Designing an antibody Fv against a Nonomuraea acyl carrier protein

Our target is an acyl carrier protein from Nonomuraea, or possibly one domain of it. The site we are looking at combines helical surfaces with a prominent loop, mixing charged side chains, hydrophobic patches and accessible backbone. Every structure and binding outcome here comes from a model, not from a measurement.

The target sequence: MRDADPADVDRHVTDIWNTVLAVGPGEADATFGELGGTALAALRMAAQIEDRLGVAIAPVTLLHDGTLGALLGRVRAEHAGRCGP

The starting Fv: VH: EVQLQQSGAELVRAGSSVKMSCKASGYTFTDYNINWVKQRPGQGLEWIGYINPKKLRIKYNEKFKGKTTLTVDKSSSTAYMQLRSLTSEDSAVYFCARDGYVGTLAYIAYWGQGTTLTVSS VL: DIQMTQTTSSLSASLGDRVTISCRASQDVGLFLNWYQQKPDGTVKLLIYYADKLHSGVPSRFSGSGSGTDYSLTISNLEQEDIATYFCQQRFEPPITFGGGTKLEIK

H: and L: mark the antibody's heavy and light chains, each numbered sequentially, and residues without a prefix belong to the target. At the start, the heavy chain covers the loop from V23 to D29 and reaches N18 and E34. The light chain meets D29 and the helix carrying G69, L72 and R76. We compare each mutant with the working design, the best one so far.

Mutant 1. H:T104Y/L:F92W is computed to be unfavorable. In CDR-H3, H:T104 hydrogen-bonds to N18 and the loop backbone, while L:F92 in CDR-L3 rests against G69, L72 and R76. The mutant cannot be placed reliably. Larger rings may crowd these spots, but either mutation could be responsible, and we keep neither.

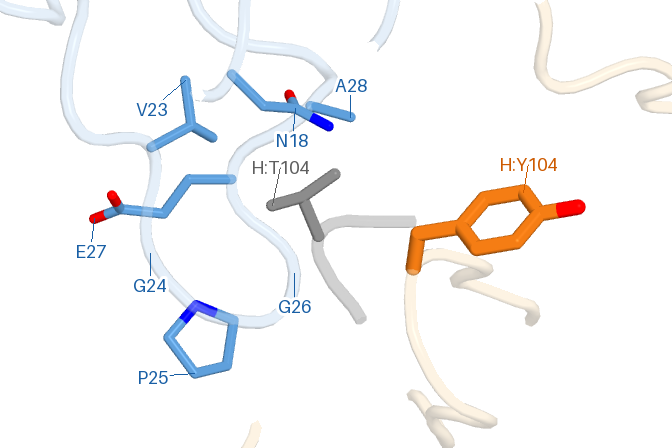
H:T104Y, laid onto the earlier design's pose near N18 and V23 to A28, with the old side chain gray, the new one orange and target residues blue. The close-ups each come from a single predicted structure, whose polar contacts are dashed; some don't hold up in repeat predictions, and the text doesn't count them.

Mutant 2. With H:R57E, predicted binding is much weaker. The CDR-H2 arginine forms a salt bridge with E27, whereas the glutamate version has no trustworthy placement. An acid facing this acidic surface is probably repelled, so the arginine stays.

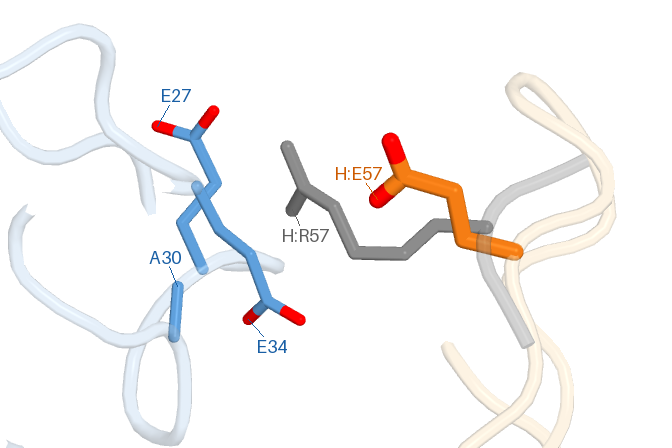
H:R57E with target residues E27, A30 and E34.

Mutant 3. H:Y32L/H:L105P is predicted to boost binding. In CDR-H1, leucine lies against P25, where tyrosine made no consistent contact. The CDR-H3 proline grazes T14 rather than G26 and A28. Around them, H:N33 and H:N52 engage G26 as H:Y101 and H:G103 let go of it. A nonpolar partner for P25 and a stiffer CDR-H3 could both help, and the pair enters the working design.

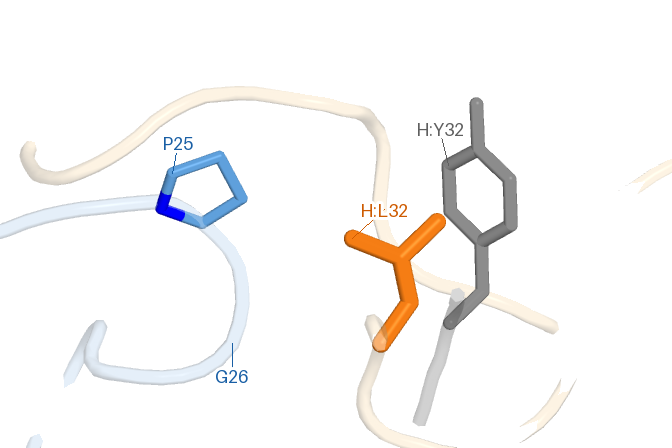
H:Y32L with target residues P25 and G26.

Mutant 4. For H:N52T/L:F32Y, predicted binding is sharply reduced. H:N52 hydrogen-bonds to the G26 backbone, and L:F32 in CDR-L1 covers L68 and L72. No dependable arrangement emerges for the mutant. Threonine may be too short for that bond, or tyrosine's hydroxyl may suit the leucines poorly. We drop both.

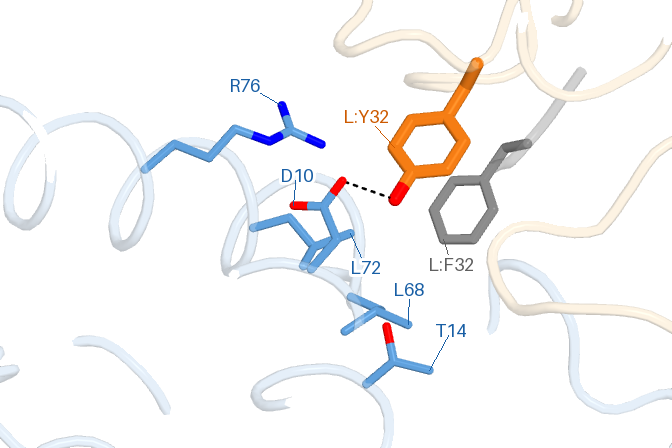
L:F32Y with target residues D10, T14, L68, L72 and R76.

Mutant 5. L:F32L is predicted to diminish binding. Where phenylalanine covers L68 and L72, leucine only brushes L72, and nearby L:D28 loses part of its hold on R76. Being hydrophobic is apparently not enough here, and the ring's reach seems to matter. Phenylalanine remains.

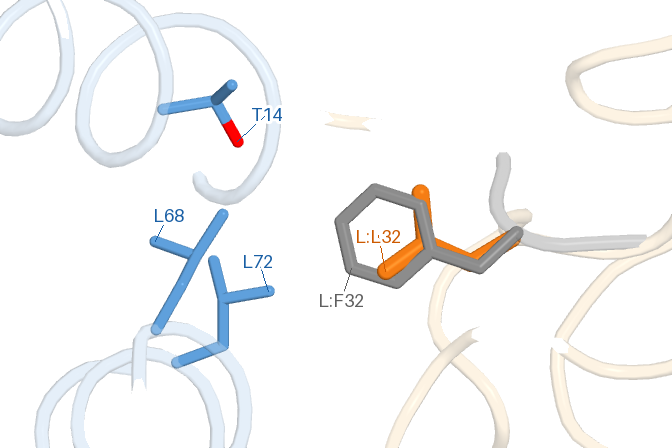
L:F32L with target residues T14, L68 and L72.

Mutant 6. With L:L31Y, predicted binding is improved. Leucine at this CDR-L1 position has no lasting contact, but tyrosine lies against D10 and R11. A broad ring with a polar tip plausibly suits these charged helix residues, and we carry it forward.

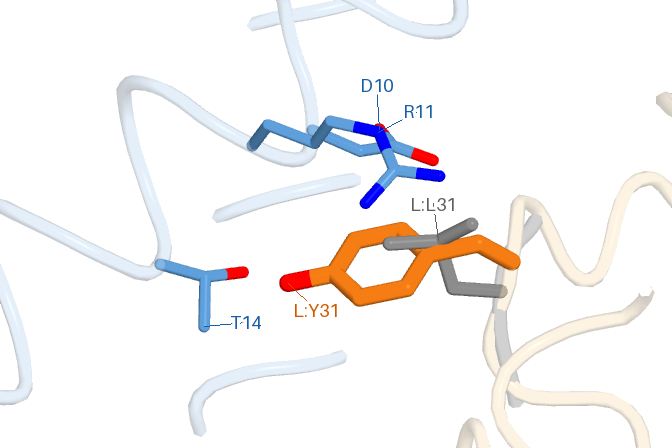
L:L31Y with target residues D10, R11 and T14.

Mutant 7. L:Y31K is computed to be unfavorable. Lysine loses the contacts with D10 and R11 and forms no salt bridge in exchange, while H:T104 and L:F32 slip off L68. Since neither leucine nor lysine settles here, the ring's surface probably counts for more than charge. Tyrosine stays.

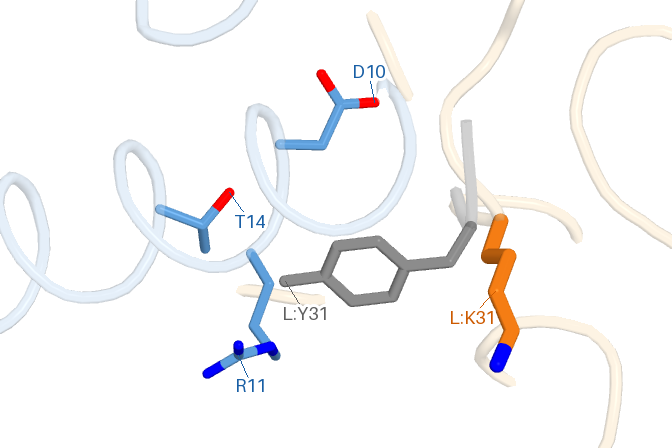
L:Y31K with target residues D10, R11 and T14.

Mutant 8. H:V102T leaves predicted binding essentially unchanged. Both of these similarly shaped side chains merely skim G24, P25 and G26 from CDR-H3, and the hydroxyl finds no partner. We retain valine.

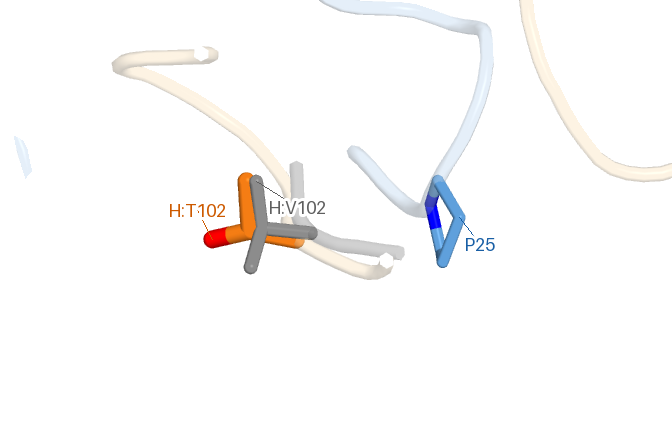
H:V102T with target residue P25.

Mutant 9. For H:Y50N/H:G103R, predicted binding is stronger. In CDR-H2, tyrosine leans on D29 and bonds to the A28 backbone, whereas asparagine hydrogen-bonds to D29 itself. In CDR-H3, arginine replaces a glycine that hardly meets the loop, lying along N18 and bonding to the backbone of N18 and V23. L:E93 also gains a hydrogen bond to T67, although H:R57 loses a salt bridge with E34. Both new side chains offer donors to target oxygens, so either could explain the gain. Both join the working design.

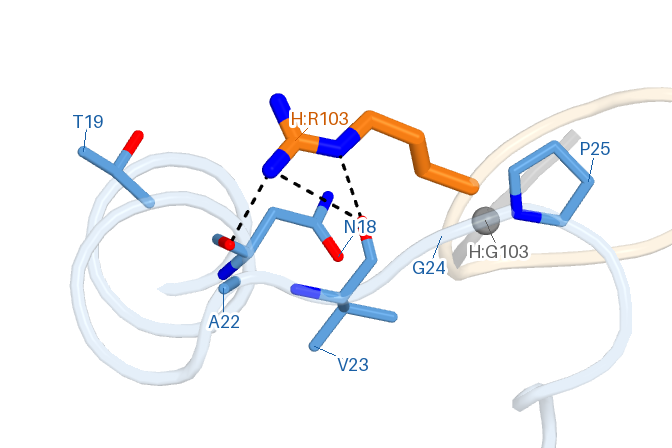
H:G103R with target residues N18, T19 and A22 to P25.

Mutant 10. With H:T104S, predicted binding is about the same. By now this position bonds to N18 through its own backbone, which serine does too. The methyl group appears dispensable, but removing it brings no advantage, so threonine remains.

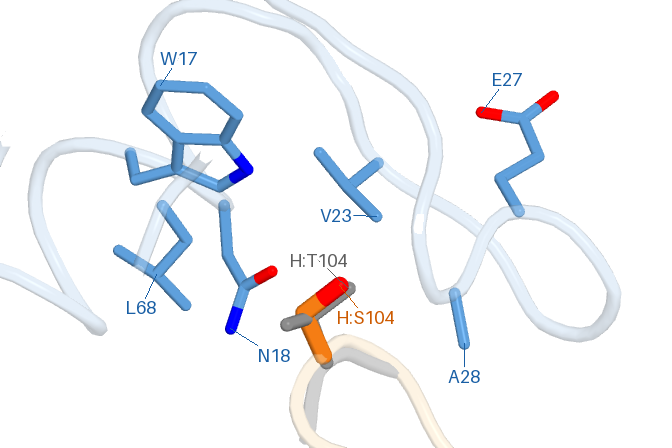
H:T104S with target residues W17, N18, V23, E27, A28 and L68.

Mutant 11. H:A106L is predicted to diminish binding greatly. The CDR-H3 alanine just brushes A28, leucine makes no stable contact, and H:R57 comes away from A30. These small shifts do not explain so large a loss. Perhaps the extra bulk disturbs CDR-H3 itself. We keep alanine.

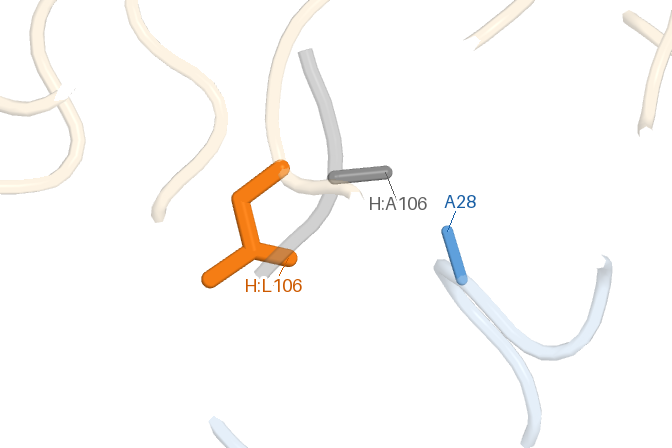
H:A106L with target residue A28.

Mutant 12. H:N33L is computed to be roughly neutral. Asparagine in CDR-H1 sits against G26, and leucine extends that contact to A28. Elsewhere, L:P94 meets D29 and H:R57 leaves A30. Added contact need not mean better predicted binding, and asparagine stays.

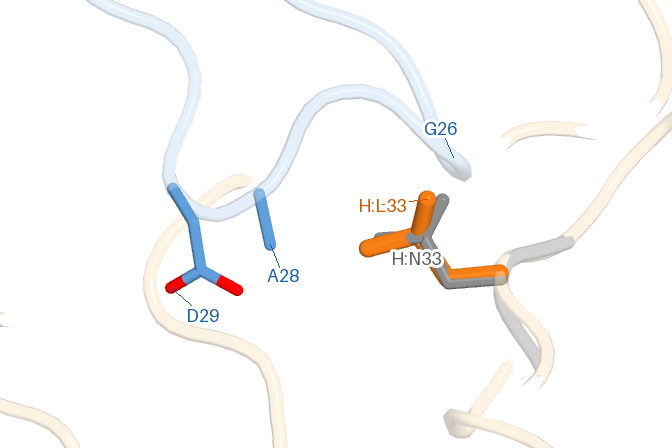
H:N33L with target residues G26, A28 and D29.

Mutant 13. For H:P105V/L:D28T, predicted binding is far weaker. Valine loses proline's light touch on T14. In CDR-L1, threonine still meets R76 but gives up the salt bridge and backbone hydrogen bond. Removing the like charge near D10 and gaining heavy-chain bonds elsewhere do not compensate. The lost charge pair or a looser CDR-H3 may be the cause, and neither mutation is kept.

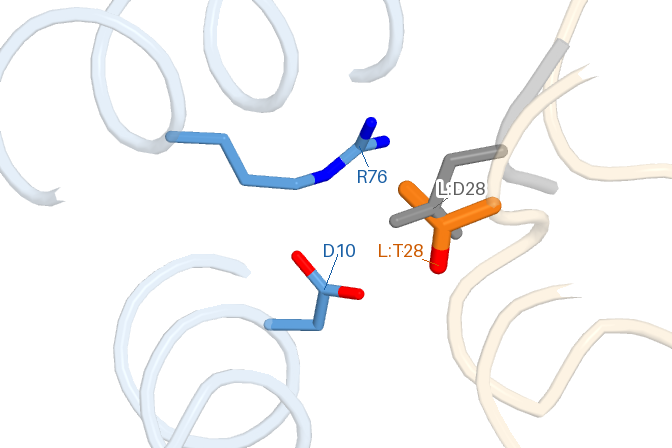
L:D28T with target residues D10 and R76.

Mutant 14. With H:D31E/L:G30P, predicted binding is reduced. Either acid in CDR-H1 only skims P25 and G26. In CDR-L1, proline presses on D10 where glycine scarcely reaches it, but L:D28 loses its backbone bond to R76 and L:F92 leaves R76 too. Proline may distort this loop, though it is not tested alone. We set both aside.

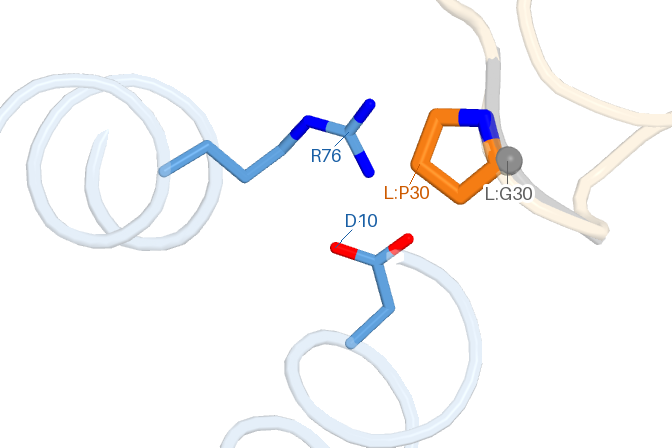
L:G30P with target residues D10 and R76.

Mutant 15. H:D99K/H:Y101F is computed to be strongly unfavorable. In CDR-H3, H:D99 lightly touches A28 and H:Y101 rests on P25. The mutant's placement is too uncertain to read contacts from. Reversing the charge might upset the CDR's shape, but the missing hydroxyl could also matter. The working design stands.

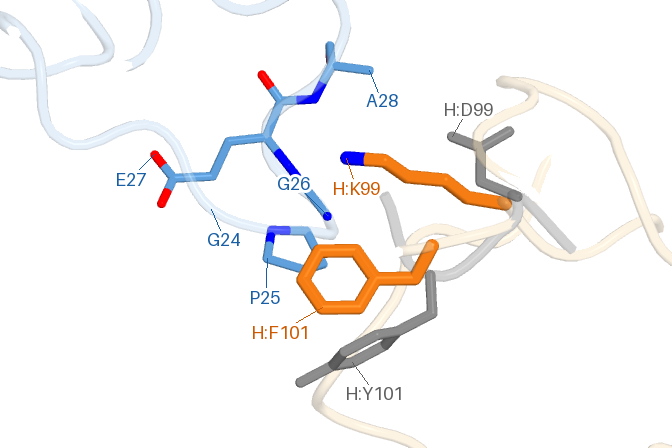
H:D99K/H:Y101F, laid onto the earlier design's pose, with target residues G24 to A28.

The best design overall is therefore mutant 9, which carries H:Y32L/H:Y50N/H:G103R/H:L105P/L:L31Y. Its predicted binding is far stronger than that of the start, and its interface is modelled with confidence.

The final sequence: VH: EVQLQQSGAELVRAGSSVKMSCKASGYTFTDLNINWVKQRPGQGLEWIGNINPKKLRIKYNEKFKGKTTLTVDKSSSTAYMQLRSLTSEDSAVYFCARDGYVRTPAYIAYWGQGTTLTVSS VL: DIQMTQTTSSLSASLGDRVTISCRASQDVGYFLNWYQQKPDGTVKLLIYYADKLHSGVPSRFSGSGSGTDYSLTISNLEQEDIATYFCQQRFEPPITFGGGTKLEIK

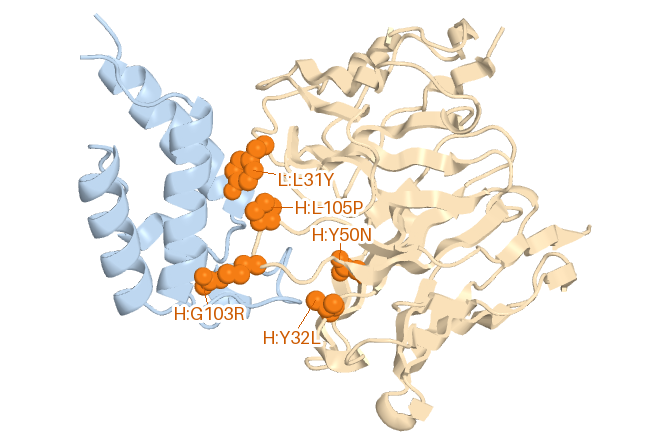
The whole final complex, with the target pale blue, the binder pale orange and side chains that differ from the start as orange spheres.

So what does this target want? Around its loop, the predictions favor nonpolar surface against P25, from H:L32 and H:Y101, and hydrogen-bond donors: H:N50 for D29, and H:N52 and H:R103 for the backbone. They favor positive charge toward E27, D29 and E34, supplied by H:K55, H:R57, H:K59 and L:R91, with only H:R57 tested directly. On the helices, they favor aromatic rings, with L:Y31 against D10 and R11, and L:F32 and L:F92 over the leucine patch, alongside the acidic L:D28 facing R76. Threonine at H:102, serine at H:104 and leucine at H:33 are tolerated.

The predictions argue against an acid at H:57, bulk at H:106, and losing the ring at L:31 or L:32. On the less direct evidence of paired mutations, they also suggest caution about enlarging H:T104 or L:F92, replacing H:N52, H:D99 or H:P105, and disturbing the contacts with R76.